A helical minibinder against a Bacteroidota PKD domain-containing protein

The surface this binder covers is a patch of beta strands and loops on a PKD domain-containing protein from Bacteroidota. Three phenylalanines give the patch a hydrophobic centre, with mostly polar residues around the rim. All structures and binding outcomes here come from computation, not measurement.

Target sequence: MPKADFTATLDSSWMKYNFQNLSQQYKFVTWNFGDGTPNASAPSHIYASAGNDTVKLFAFDACGNVDSISKTISVTAPSSIGKTQEIESVRVFPNPSKNGLITIMVNSQKVGSKFSIVNILGAEILRGNCAREETQFDISTLPSGLYFLQLNGKIFKVDLQK

Starting binder, 78 residues: MSPKLKEQMGIVRGLFASAREMMREDEDSDEVAEILKRILKSLIDNYEAYGLSEEEAEELKAFIDEKMEEFERERRRR

Structure prediction before any mutation:
């Protein structure tokens, strides 16, 4: 019979929690992060909203037996987010960028996502992929101006102000 | 969609994500798929224990079938 267990640690900078799976006698685990995002296998998650969320871990063995455990966590907003705005599960920052370094943060289910950067005319300037939940890339060789990052059907404005 | 059905669909998504991750880590693809199918069958067979109606169980099964078809196409291409 599987035994579900985990720990949770807040990453104070980015509304992100890191989880350590402590389950025993299992083959598969899945996570429910309490914010309506899909369950995932990866041990961390970026929250869009501050507040309390209930995290539930499900542990399954090879026979289909399951055990689960729930723990409530407190998600705090970075001090620079002053008012009630919902933070997307994909974050692109800083915006504007002063030095050309851009960070893309995605939740664990979006790791491996491909992105492209286009100019205001729609021409592709650069493409890459989110190799991990937090991926940094350098666009300092591009002229200052407005660009658009495309990822998973979403578009993010990127303002380069060197 | 009911809270119980939403929870079960989330579990199904997580199970497929876990299986894909295990296969990236050089786990035996046939063994991972076999265990995944067994777990998914258990969710359907025990739908009443999870608080689902028969209609909701049919919705869950259709969702599982769709995701399994996608998963098997990906597995064959690898």

Two binder helices cover the target's Phe28, Phe58 and Phe60, and the first also runs alongside the target loop from Pro38 to Ser41. Every swap is made in the binder, and each variant is built from and compared with the best design so far, the incumbent.

1. Take histidine in place of Ile11, which rests on target Phe58 and Phe60, and tryptophan in place of Ala19, which meets target Phe28. Is this variant affinity-enhancing, affinity-reducing or neutral? It is predicted to be strongly affinity-reducing. No reliable bound arrangement emerges. A polar ring may suit the phenylalanines poorly, or tryptophan may overfill alanine's space.

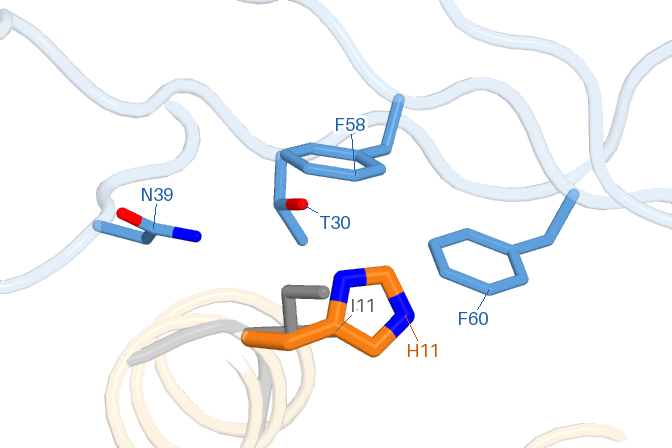
Histidine in place of Ile11, overlaid on the earlier design's pose, with the old side chain gray, the new one orange and target residues, including Phe58 and Phe60, blue. In every panel, a dashed line is a polar contact in that particular model; the text counts only contacts that most of the models share.

2. Binder Glu7 forms a salt bridge with target Lys56 and leans on Phe58, while binder Ser42 meets target Gly64. How is the favourability of binding affected by arginine in place of Glu7 and glycine in place of Ser42? It goes down in the model. Arginine only grazes target Asn32, and glycine holds no lasting contact. Losing either the charge pair or serine's packing could explain the drop.

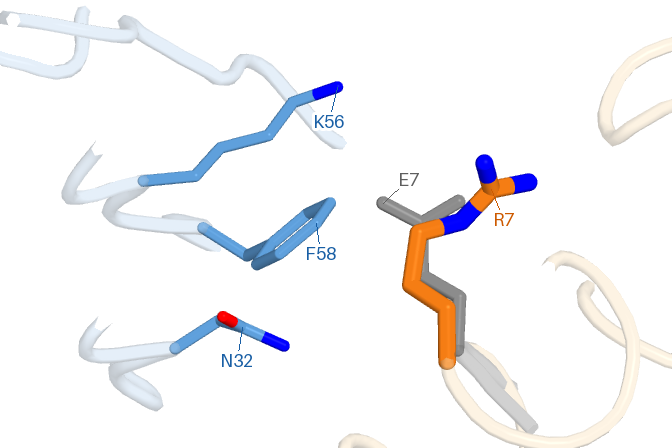
Arginine in place of Glu7, with target Asn32, Lys56 and Phe58.

3. Binder Glu21 hydrogen-bonds to target Ser41, and binder Val32 brushes target Phe28. Would histidine in place of Glu21 and leucine in place of Val32 mature affinity? No, predicted affinity stays flat, and neither is kept. Histidine skims target Ser41, and leucine skims target Lys27 and Phe28, suggesting that this rim hydrogen bond is dispensable.

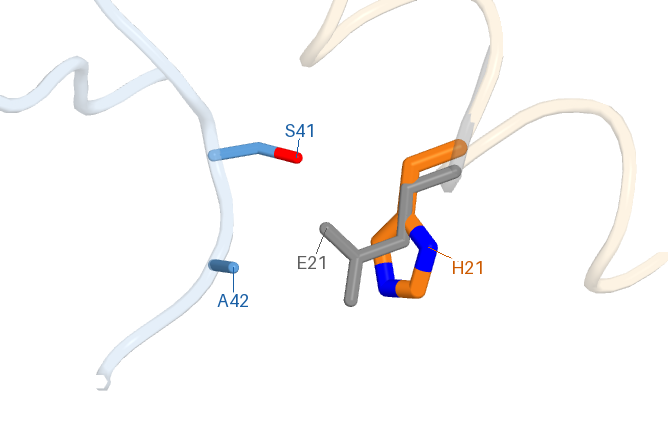
Histidine in place of Glu21, with target Ser41 and Ala42.

4. On the first helix, Ser18 touches target Phe28 and hydrogen-bonds to the backbone of target Val29. How would you classify tyrosine in place of Ser18? It is affinity-enhancing by prediction, and the variant becomes the incumbent. Tyrosine lies against target Phe28, Val29 and Ser41. Its broad ring probably buries enough surface to outweigh the lost hydrogen bond and some lost packing elsewhere.

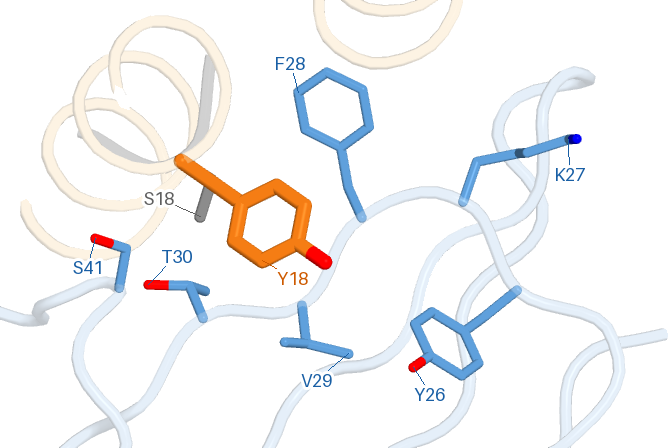
Tyrosine in place of Ser18, with target Phe28, Val29 and Ser41.

5. Binder Gly14 grazes target Thr30 and Asn39, while binder Ile35 nestles against target Lys27, Phe28 and Ala62. What happens to the favourability of binding with lysine in place of Gly14 and leucine in place of Ile35? It is predicted to fall steeply. The binder cannot be placed with confidence. Lysine may lack room, or leucine's different branching may spoil the fit.

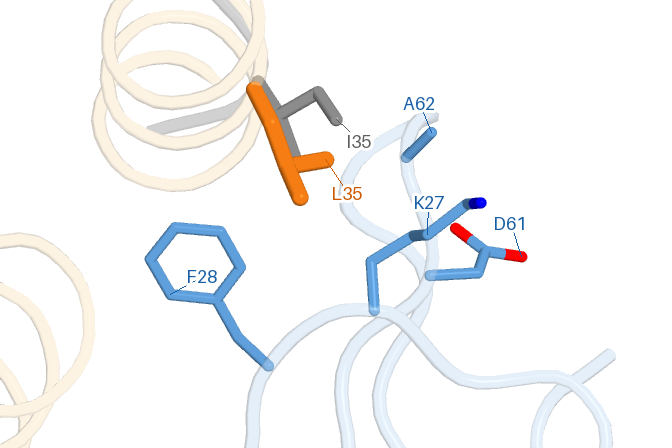
Leucine in place of Ile35, overlaid on the earlier design's pose, with target Lys27, Phe28 and Ala62.

6. Binder Ala19 contacts target Phe28, and binder Arg24 sits near the target's similarly charged Arg132. Would serine in place of Ala19 and glutamate in place of Arg24 count as affinity-maturing? No, computed affinity is about level, so the incumbent stays. Serine touches Phe28 more lightly, and glutamate finds no steady partner. Both swaps may be mild, or their effects may cancel.

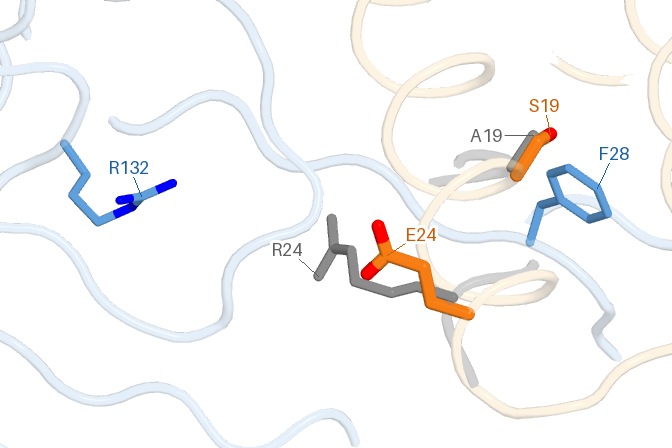
Serine in place of Ala19 and glutamate in place of Arg24, with target Phe28 and Arg132.

7. Binder Gly14 lies at the edge of target Thr30 and Asn39, and binder Arg38 now only skims target Ala62 and Gly64. Is alanine in place of Gly14, with glutamate in place of Arg38, enhancing, reducing or neutral? The prediction is neutral, and both are set aside. Alanine fits against target Thr30, Asn39 and Ala40, while glutamate remains peripheral. Binder Ile11 loses its hold on target Phe60, perhaps offsetting the added contact.

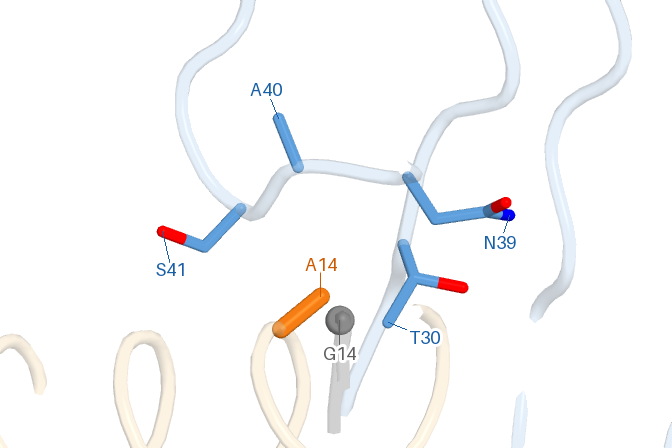
Alanine in place of Gly14, with target Thr30, Asn39 and Ala40.

8. In this incumbent, Glu7 only brushes target Lys56 and Phe58, and Ala19 still meets target Phe28. How does binding respond to serine in place of Glu7 and glutamine in place of Ala19? Its modelled favourability goes far down, with no dependable complex. Since the variant with serine at 19 holds level and those with larger residues do not, crowding is plausible, though losing Glu7 may also matter.

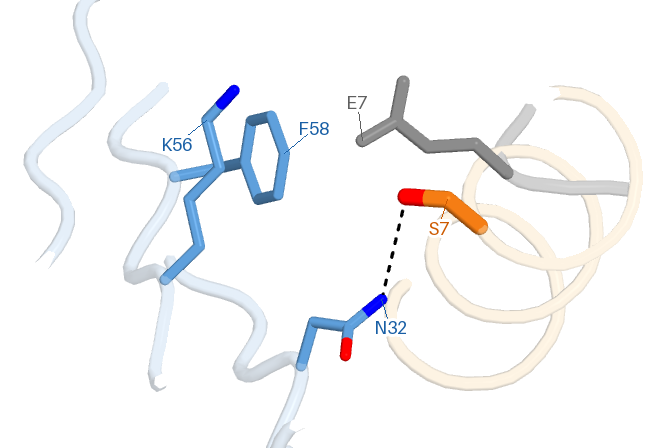
Serine in place of Glu7, with target Asn32, Lys56 and Phe58.

9. On the second helix, Leu36 rests on target Phe28, and Ile39 spans target Phe28 and Phe60. Would valine in place of Leu36 and proline in place of Ile39 mature affinity? No, they severely erode predicted affinity. The model finds no convincing placement. Proline is the likelier culprit, because it interrupts a helix's backbone hydrogen bonds.

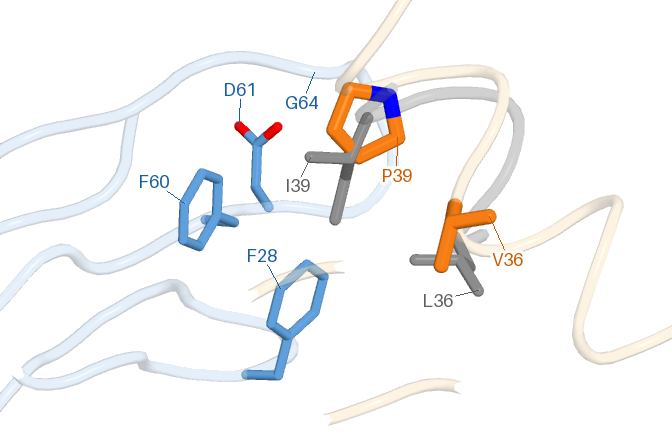
Proline in place of Ile39 and valine in place of Leu36, with target Phe28 and Phe60.

10. Binder Ile11 covers target Phe58 and Phe60. In which class does valine in place of Ile11 belong? It is computed to be neutral, and isoleucine stays. Valine reaches both rings, so a slightly smaller branched hydrophobe apparently suffices.

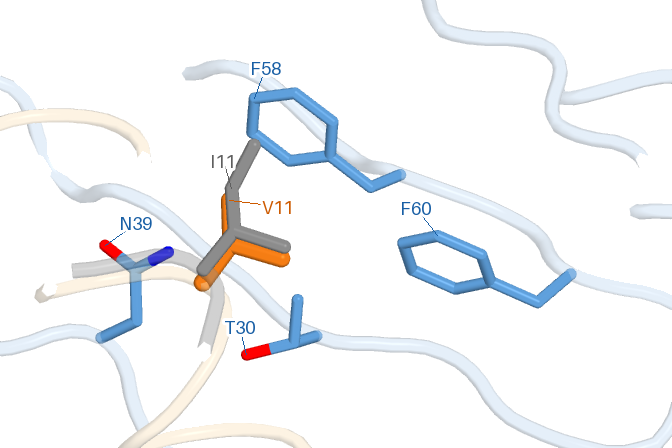
Valine in place of Ile11, with target Phe58 and Phe60.

11. Binder Glu7 grazes target Lys56 and Phe58, while binder Tyr18 covers target Phe28, Val29 and Ser41. Which way does the favourability of binding move with lysine in place of Glu7 and aspartate in place of Tyr18? Sharply down, by prediction. No trustworthy pose remains. Aspartate would put a charge against a hydrophobic surface, and lysine may repel target Lys56.

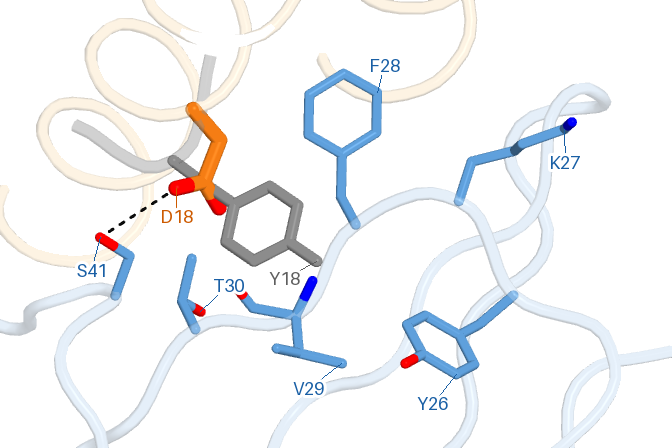
Aspartate in place of Tyr18, with target Phe28, Val29 and Ser41.

12. Binder Ala17 just reaches target Ser41, and binder Arg24 remains near target Arg132. Are aspartate in place of Ala17 and alanine in place of Arg24 affinity-maturing? Yes, the pair matures predicted affinity, and both carry forward. Aspartate lightly contacts target Ala40 and Ser41, while alanine makes no regular contact. Relief from repulsion may help, as may a polar partner for the loop; their shares cannot be separated.

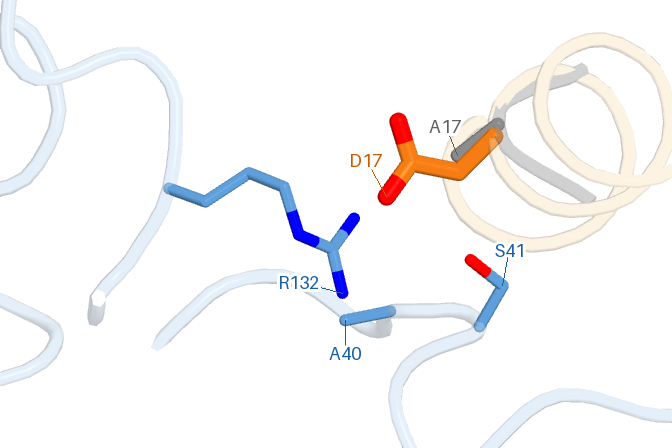
Aspartate in place of Ala17, with target Ala40, Ser41 and Arg132.

13. Binder Arg13 has no settled partner on the target, while binder Leu15 sits on target Phe28 and Phe60. How would you classify tyrosine in place of Arg13 with isoleucine in place of Leu15? The variant is modelled as affinity-enhancing and becomes the incumbent. Tyrosine settles against target Pro38, isoleucine adds target Thr30 to the two rings, and binder Gly10 regains a backbone hydrogen bond to target Asn39. Aromatic rings pair well with proline, so the gain could come from the rim, the centre or both.

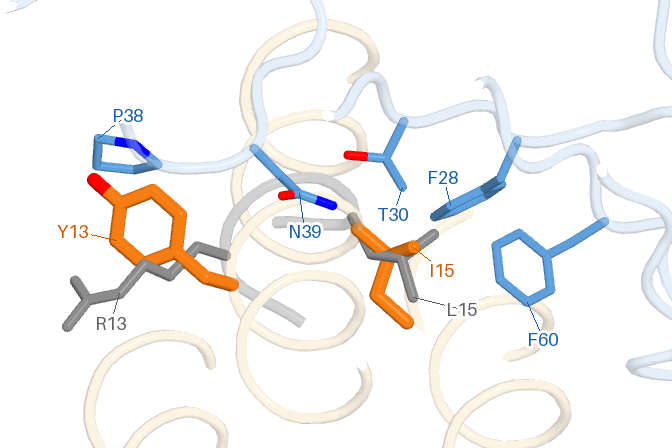
Isoleucine in place of Leu15 and tyrosine in place of Arg13, with target Phe28, Thr30, Pro38 and Phe60.

14. Binder Tyr13 now rests on target Pro38, and binder Tyr18 on target Phe28, Val29 and Ser41. How is favourability affected by arginine in place of Tyr13 and serine in place of Tyr18? It is predicted to plunge, and the binder's position becomes uncertain. Lost aromatic packing probably contributes, but the starting design docks with these same two residues, so the size of the fall is unexplained.

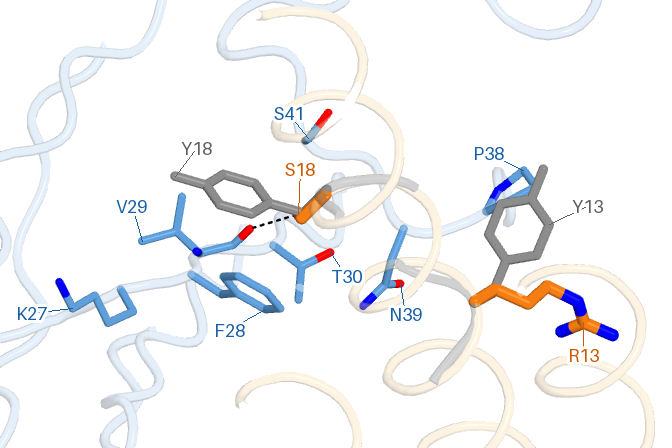
Serine in place of Tyr18 and arginine in place of Tyr13, with target Phe28, Val29, Pro38 and Ser41.

15. Binder Leu36 leans on target Phe28, and binder Leu43 scarcely reaches target Phe60. Would phenylalanine in place of Leu36 and glycine in place of Leu43 mature affinity? No, computed affinity erodes greatly. Phenylalanine still meets Phe28, but glycine loses touch with the target. Despite some gains elsewhere, the first helix gives up packing against target Val29, Thr30 and Phe58. Glycine may loosen the binder's fold, or the larger ring may shift its seating.

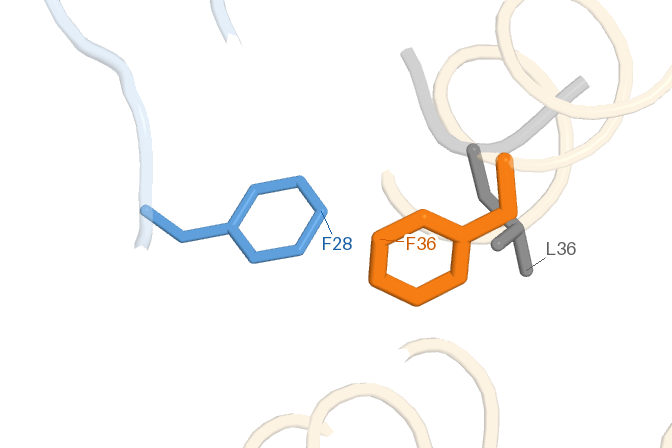
Phenylalanine in place of Leu36, with target Phe28.

16. Binder Tyr18 covers target Phe28, Val29 and Ser41, and binder Ile39 bridges target Phe28 and Phe60. Is leucine in place of Tyr18, with tryptophan in place of Ile39, enhancing, reducing or neutral? It is expected to be strongly affinity-reducing. No well-defined complex appears. Tryptophan may be too bulky for the centre, and leucine may lack tyrosine's reach.

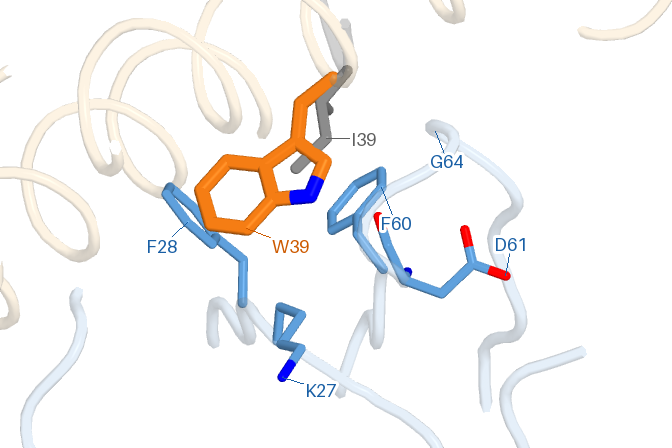
Tryptophan in place of Ile39, overlaid on the earlier design's pose, with target Phe28 and Phe60.

17. Binder Leu43 makes only glancing contact with target Phe60. What does valine in place of Leu43 do to the favourability of binding? It goes down in the prediction, so leucine stays. Valine keeps no steady contact. Leucine's length may seal the edge of the patch or brace the helices, which would also fit the result with glycine here.

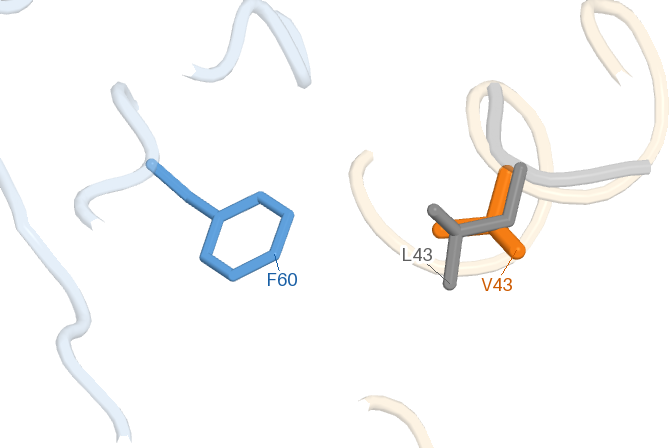
Valine in place of Leu43, with target Phe60.

The best design is variant 13, which carries Tyr13, Ile15, Asp17, Tyr18 and Ala24. It is predicted to bind far better than the start. In its confidently modelled interface, Asp17 hydrogen-bonds to both the backbone and side chain of target Ser41.

Final sequence: MSPKLKEQMGIVYGIFDYAREMMAEDEDSDEVAEILKRILKSLIDNYEAYGLSEEEAEELKAFIDEKMEEFERERRRR

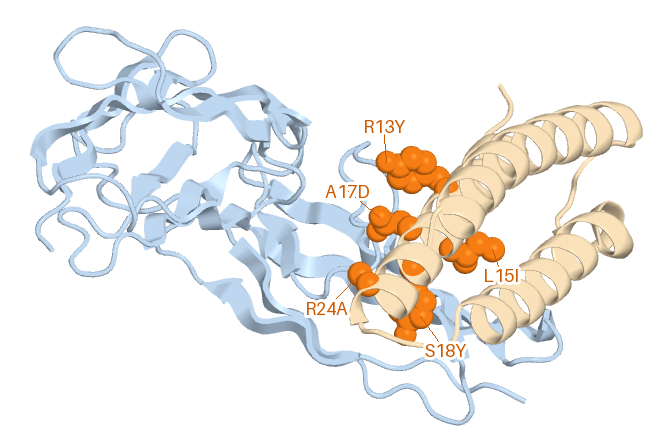
The whole final complex, with the target pale blue, the binder pale orange and side chains that differ from the start as orange spheres.

So what does this target want? The predictions favour aliphatic side chains over its phenylalanines: isoleucine or valine at binder position 11, with Ile15, Ile35, Leu36 and Ile39. The clearest evidence, from single swaps, supports tyrosine over serine at 18 and leucine over valine at 43.

At the rim, paired swaps favour binder Tyr13 against target Pro38, binder Asp17 beside target Ser41, an acid at position 7 near target Lys56, and alanine at 24, which removes a positive charge near target Arg132. The predictions discourage bulk at binder positions 19 and 39, a polar ring at 11, loss of the aromatic ring at 18, and new proline or glycine in the second helix, though most of these warnings rest on swaps made together.